# Designing a minibinder for Umbelopsis thioredoxin-dependent peroxiredoxin

Target sequence: MTAAVGDKFPEVTLTYVPYDAHADPNACGRPVPLKSSKDFANKKVVIVGVPGAFTPTCSETHVPGFIEKLSELKSKGVDEVLIYSITDAFVMYGWSKVVGGADKGIKFVGDANGELATKLGLSQDLSSMGFGQLRSKRFALVIDDLVLKYVGVESGPDVSSSSAEAVLKSL

Starting binder: SDAEIDALVDEVMRHYRREIRAYFYNRYRFRGGASDPRARRRLRRAMRRYERKQRRQFRKAARSGNLRELLRY

The two are predicted to dock like this:
Amino acid sequence: MTAAVGDKFPEVTLTYVPYDAHADPNACGRPVPLKSSKDFANKKVVIVGVPGAFTPTCSETHVPGFIEKLSELKSKGVDEVLIYSITDAFVMYGWSKVVGGADKGIKFVGDANGELATKLGLSQDLSSMGFGQLRSKRFALVIDDLVLKYVGVESGPDVSSSSAEAVLKSL
Amino acid sequence: SDAEIDALVDEVMRHYRREIRAYFYNRYRFRGGASDPRARRRLRRAMRRYERKQRRQFRKAARSGNLRELLRY
Repeated sequence: MTAAVGDKFPEVTLTYVPYDAHADPNACGRPVPLKSSKDFANKKVVIVGVPGAFTPTCSETHVPGFIEKLSELKSKGVDEVLIYSITDAFVMYGWSKVVGGADKGIKFVGDANGELATKLGLSQDLSSMGFGQLRSKRFALVIDDLVLKYVGVESGPDVSSSSAEAVLKSL
Repeated sequence: SDAEIDALVDEVMRHYRREIRAYFYNRYRFRGGASDPRARRRLRRAMRRYERKQRRQFRKAARSGNLRELLRY
């Protein structure tokens, strides 16, 4: 299946470690599930997909753009902004501390088995670069009550149709 | 050259080591291991082994001319 505007968003479970302003830096909270059929119902959700946490473009350009535009996204009715990667929730939690935004409500979610990317045709094989056989493409989605309203997918490493600016123009 | 390959691998490893550390440290903290110095030493040793393995894979990618593209991601 290839993600298209008008498609119903699939049933998937993502995981994240919730932000806690009072967290002990020597402890880590429990990862919790985020189930699409339940947690996205009646909401406008933006999902920002990245090939890897801690990589240069993801950390320096892609995710910071969404943090910078968060207030504008919310003014256009966005209820949730999720940063997504095919990786472990603990990796995503650690990355959130470097890039920021979780204190403003952005959720950094993991999809360790690549369920979402596989169902939407948003996976890629980066093993020739030493990464892995199952990584996500760079993408951005707008989902309104489980219906895809925008699909921006990059064919390479650049940030264009998956940018915060491109998402805002779609709203 | 080998020197150019090693420099590229070092650059990529600066980013990827952070991911490795996030995985190992936060998983260990969740399990309560971060307060035990002996467990922390074992954790660091496991991370170094993982880093060496990943470094070898990046070196292979560099020799085949494929690693530099990863820095654009």

Every structure and binding outcome here is a computed prediction, not a laboratory measurement.

## Helices 1 and 2

Q: What do His15→Tyr, Arg18→Gln and Tyr23→Arg do to the starting binder's first helix?

A: Predicted binding is stronger, and this mutant becomes the current lead. Tyr23 only rested against target Asp88 and Val91. Arg23 keeps Val91, forms a salt bridge with Asp88 and hydrogen-bonds to target Thr87. Tyr15 still meets target Pro56, while Gln18 keeps target Phe54 but loses Val98. The new charge pairing plausibly helps, though no swap is tested alone.

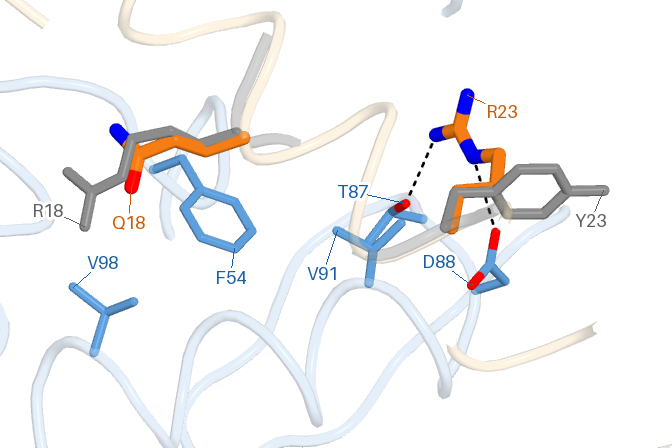
Tyr23→Arg and Arg18→Gln (old side chains gray, new orange) beside target Phe54, Thr87, Asp88, Val91 and Val98 (blue). The close-ups each come from a single predicted structure, whose polar contacts are dashed; the discussion ignores those that don't recur across predictions.

Q: How does the binder fare with Tyr15→Glu, Gln18→Val and, in helix 2, Tyr50→Asn?

A: It is far inferior by the score, with no reliable placement on the target. Tyr50 had no steady contact, but Tyr15 and Gln18 lay against target Pro56 and Phe54. A carboxylate at 15 may suit that nonpolar patch poorly.

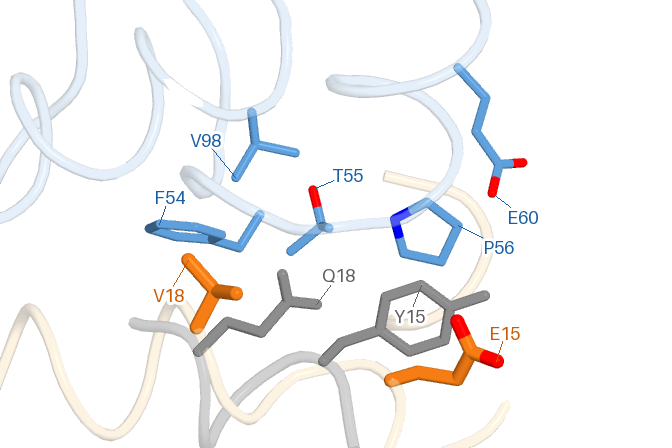
Tyr15→Glu and Gln18→Val, overlaid on the lead's pose, near target Phe54, Pro56 and Glu60.

Q: What about Glu19→Asp, Arg29→Ile and Phe58→Gln?

A: Predicted affinity is much lower, and the binding mode is uncertain. In the lead, Glu19 touches target Phe54 and Val91, Arg29 follows the target's Asn26–Cys28 loop, and Phe58 meets target Gly130 and Phe131. Shortening the first two and making the third polar could disturb all these sites.

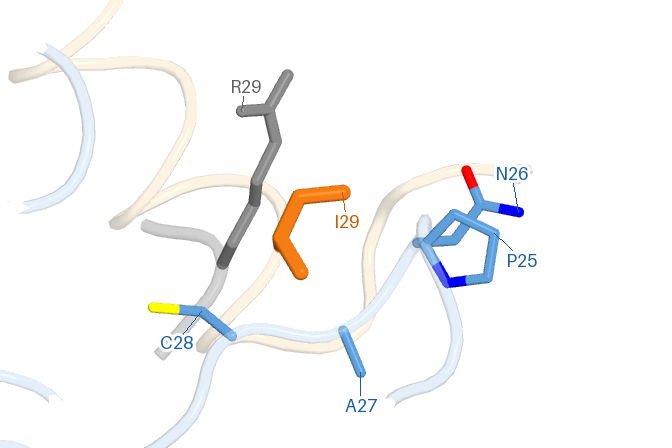
Arg29→Ile beside target Pro25, Asn26, Ala27 and Cys28.

## Helix 3 and the C-terminus

Q: What follows from Phe58→Leu, Arg72→Tyr and Tyr73→Asn?

A: This mutant is expected to be a much weaker binder. The terminal Tyr73 nestled among target Pro51, Leu126, Met129, Gly156 and Pro157. Asn73 keeps some hydrogen bonds but loses that packing. Tyr72 gives up the salt bridge to target Asp158, and Leu58 only grazes the target. New polar contacts from binder Tyr16 and Glu19 apparently cannot compensate.

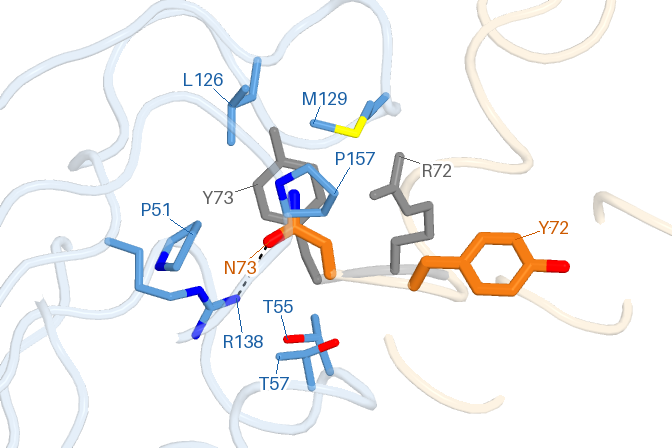
Tyr73→Asn and Arg72→Tyr near target Pro51, Thr57, Met129, Arg138 and Pro157.

Q: How do Asn66→Leu, Leu71→Lys and Arg72→Glu fare in helix 3?

A: Predicted binding is far weaker. Glu72 still touches target Pro157 but loses the salt bridge to Asp158 and the backbone hydrogen bond to Thr57. Placing one acid near another is a likely cost. Leu66 keeps target Ser128, and position 71 stays marginal.

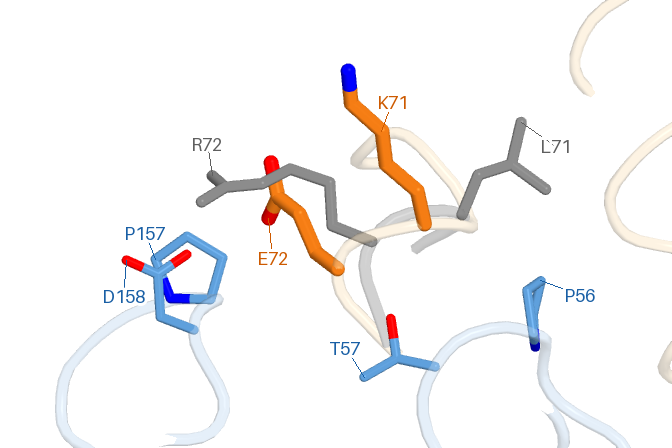
Arg72→Glu and Leu71→Lys beside target Pro56, Thr57, Pro157 and Asp158.

## Along helix 1

Q: What happens with Tyr15→Ile, Arg23→Leu and Phe30→Leu?

A: Predicted affinity is lower. Ile15 adds contact with target Phe54, but Leu23 cannot bond to target Thr87 or Asp88. Leu30 keeps target Arg30 and Phe90 while losing Gly29 and Pro31, suggesting that a ring covers this loop more fully.

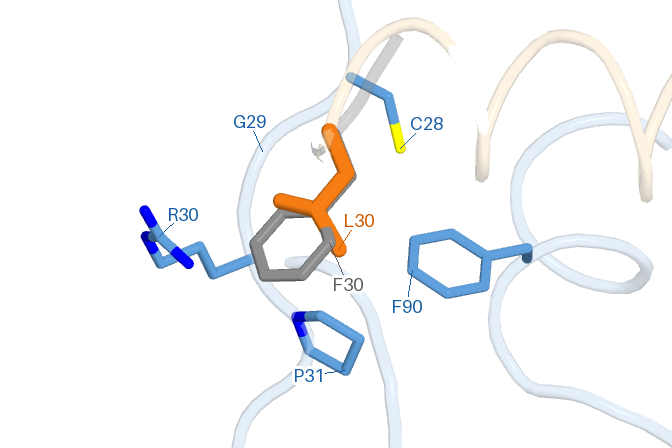
Phe30→Leu against the target's Cys28–Pro31 loop and Phe90.

Q: And with Tyr16→Trp, Gln18→Leu and Asn26→Tyr?

A: The score is essentially unchanged, so the lead stays. Trp16 and Leu18 keep target Phe131 and Phe54, respectively. Tyr26 reaches target Tyr93 and Gly94 but gives up a hydrogen bond to the Phe90 backbone, while binder Arg23 and Arg29 also lose contacts. Gains and losses may cancel.

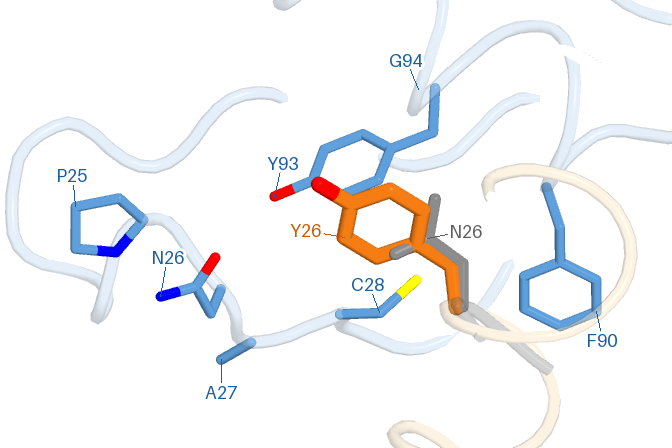
Asn26→Tyr beside target Cys28, Phe90, Tyr93 and Gly94.

Q: What comes of Tyr15→Arg and Tyr16→Ala, with Gln57→Arg in helix 2?

A: The mutant is inferior by the score. Arg15 gains a salt bridge with target Glu60, and Arg57 hydrogen-bonds to the backbone of target Gly130 and Phe131. However, Ala16 and Phe58 lose target Phe131, and binder Arg23 and Gln54 lose hydrogen bonds. The contacts do not single out a cause.

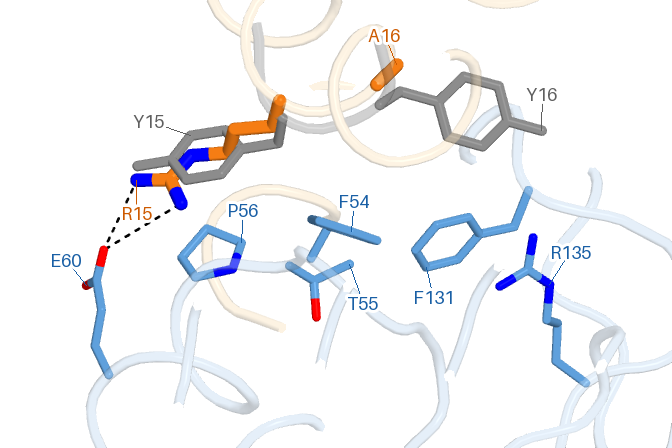
Tyr15→Arg and Tyr16→Ala near target Pro56, Glu60 and Phe131.

## The central patch and the terminal pocket

Q: How does the binder respond to Tyr15→Phe, Gln57→Lys and Tyr73→Glu?

A: Predicted binding is much weaker, with no dependable docking position. Phe15 merely drops a hydroxyl, and Gln57 hardly met the target. Suspicion therefore falls on Glu73, which replaces a well-packed ring with a charge.

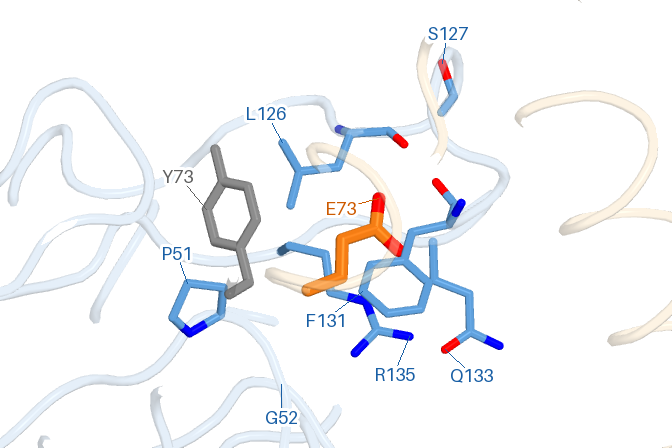
Tyr73→Glu, overlaid on the lead's pose, near target Pro51, Leu126, Phe131 and Arg135.

Q: What if Tyr15→Phe comes with Glu19→Arg and Arg29→Tyr?

A: Predicted affinity is far lower. Phe15 still meets target Pro56. Arg19 keeps target Phe54 and Val91 and hydrogen-bonds to Thr87, but its positive charge lies near target Arg135, probably causing repulsion. Tyr29 loses target Cys28, and binder Arg23 loses its bond to Thr87.

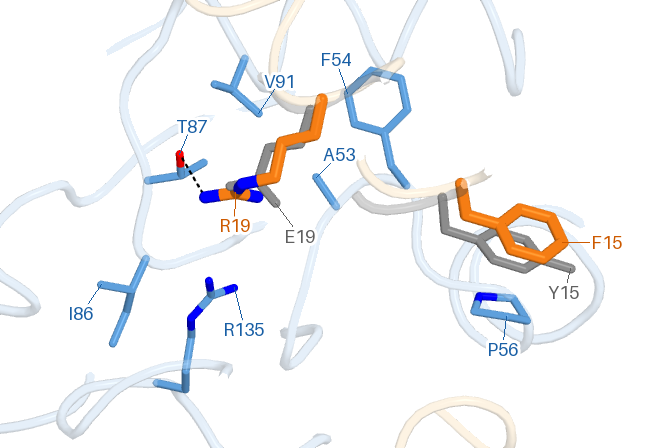
Glu19→Arg and Tyr15→Phe near target Phe54, Pro56, Thr87, Val91 and Arg135.

Q: What is the effect of Ala22→Asn, Arg29→Tyr and Tyr73→Gln?

A: A much weaker binder is expected, and its placement is unresolved. Ala22 sat against target Phe54, where a larger polar group may fit poorly. Gln73 removes the terminal ring, and Tyr29 alters the loop contact, so any of the swaps could contribute.

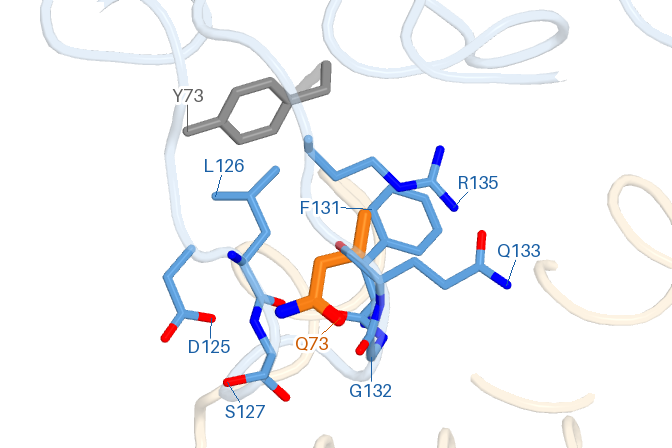
Tyr73→Gln, overlaid on the lead's pose, near target Leu126, Phe131 and Arg135.

Q: Where do Glu19→Ile, Arg23→Asn and Arg27→Ile leave the design?

A: It is far inferior by the score, without a trustworthy bound arrangement. The swaps remove the acid near target Arg135, the salt bridge to target Asp88 and the long side chain against target Phe90. This surface seems to want complementary charges as well as packing.

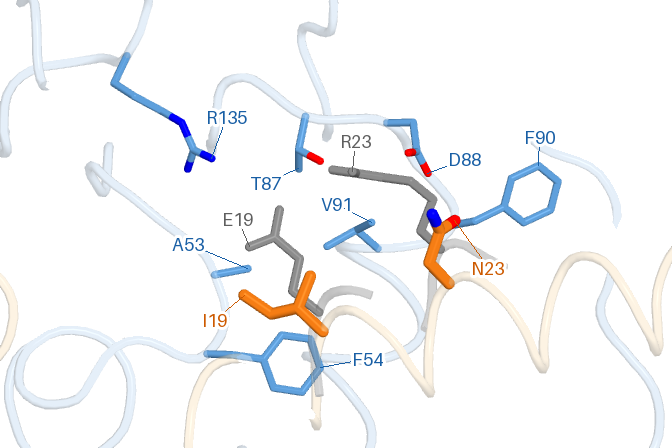
Glu19→Ile and Arg23→Asn near target Phe54, Thr87, Asp88, Val91 and Arg135.

Q: How about Arg29→His, Leu70→Lys and Tyr73→Leu?

A: Predicted binding is far weaker. Leu73 preserves the backbone hydrogen bonds and touches target Pro51, Thr55 and Phe131, but loses Leu126, Met129, Gly156 and Pro157. Lys70 also leaves target Met129, and binder Arg72 loses its salt bridge. His29 gains a hydrogen bond to the target's Asn26 backbone. Being nonpolar may not be enough at 73.

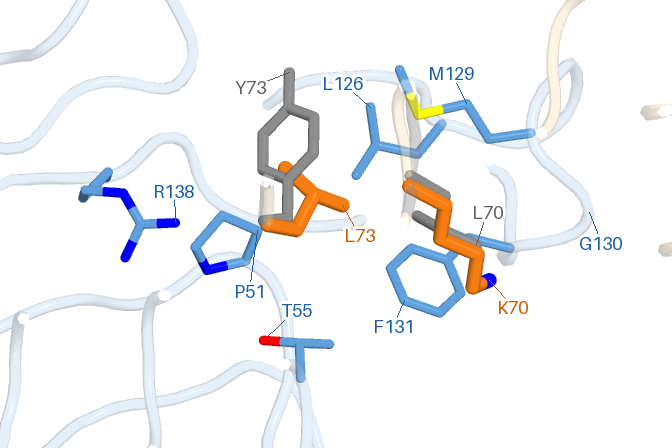
Tyr73→Leu and Leu70→Lys among target Pro51, Thr55, Leu126, Met129 and Phe131.

## Helix 1 at the target's loops

Q: What do Tyr16→Ala, Phe30→Tyr and Gly32→Thr bring?

A: Predicted affinity is higher, and these swaps carry forward into a new current lead. Tyr30 keeps the old ring's contacts, adds target Cys28 and hydrogen-bonds to target Arg30, a plausible source of the gain. Thr32 has no steady contact, though its role is not isolated. Ala16 and Phe58 lose target Phe131, so those contacts appear dispensable here.

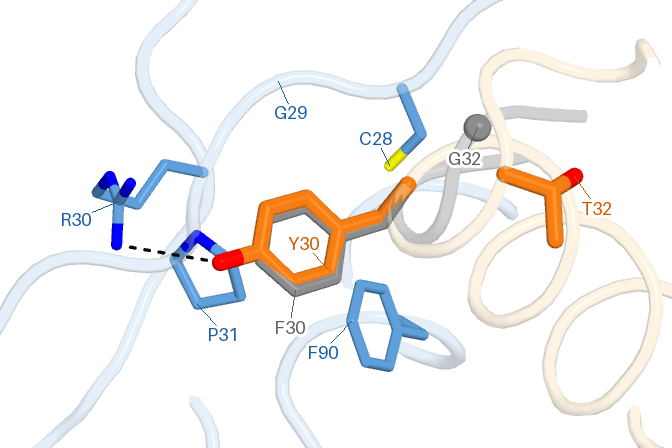
Phe30→Tyr and Gly32→Thr near the target's Cys28–Pro31 loop and Phe90.

## Around the target's Met129

Q: What do Phe58→Tyr, Asn66→Leu and Leu71→Phe do in helices 2 and 3?

A: The mutant is expected to be a weaker binder. Tyr58 and Leu66 keep target Gly130 and Ser128, and Phe71 only brushes the surface. Binder Leu70 loses target Met129 and Tyr73 loses Gly156, hinting that the substitutions nudge helix 3 out of place.

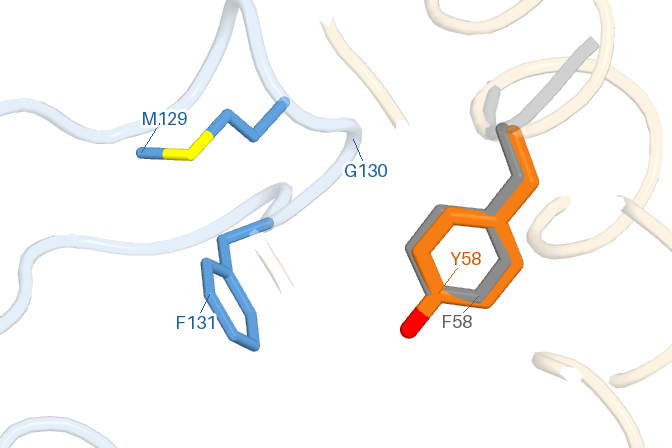
Phe58→Tyr beside target Met129, Gly130 and Phe131.

Q: How do Glu11→Arg, Gln57→Arg and Leu70→Ala compare with the lead?

A: Predicted binding is weaker. Position 11 stays clear of the target, 57 still skims target Gly130, and Ala70 still touches target Met129 and Phe131. Alanine buries less surface than leucine, but the contacts do not clearly explain the decline.

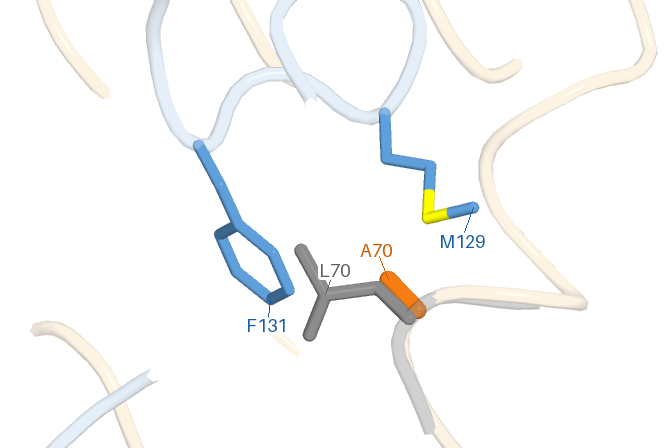
Leu70→Ala beside target Met129 and Phe131.

## What this target wants

The best design is superior to the start by the score and has a confidently modelled interface. It carries His15→Tyr, Tyr16→Ala, Arg18→Gln, Tyr23→Arg, Phe30→Tyr and Gly32→Thr.

Final sequence: SDAEIDALVDEVMRYARQEIRARFYNRYRYRTGASDPRARRRLRRAMRRYERKQRRQFRKAARSGNLRELLRY

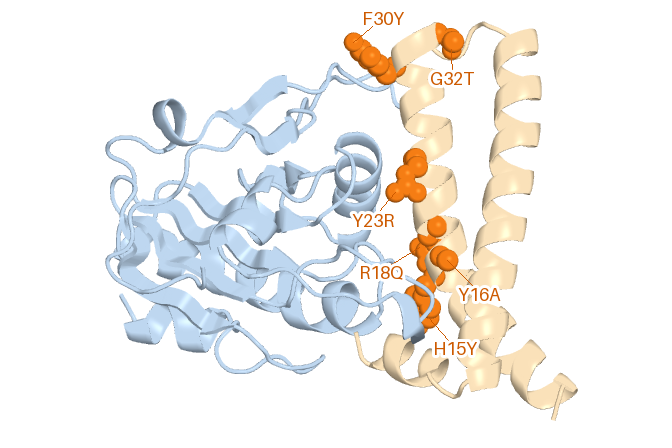
The final complex, with the target pale blue, the binder pale orange and side chains that differ from the start as orange spheres.

Because swaps come in groups, single-position preferences are inferences. On helix 1, the predictions favor Tyr15 on target Pro56, a small Ala22 against target Phe54, and Glu19 near target Arg135. They also favor arginines at 23 and 27 to pair with target Asp88, and Arg29 and Tyr30 along the target's Asn26–Pro31 loop. Positions 16, 18 and 26 seem more permissive.

Toward the C-terminus, the predictions favor Phe58 by target Gly130, Leu70 on target Met129 and Phe131, and Arg72 paired with target Asp158. Tyr73 appears to be an anchor, filling the pocket around target Pro51, Met129 and Pro157 while its backbone bonds to target Thr55, Thr57, Cys58 and Arg138.

Avoid a positive charge at 19, an acid at 72, and uncharged replacements for Arg23. Keep Glu19 and the ring at 73, since every mutant lacking either has much weaker predicted binding.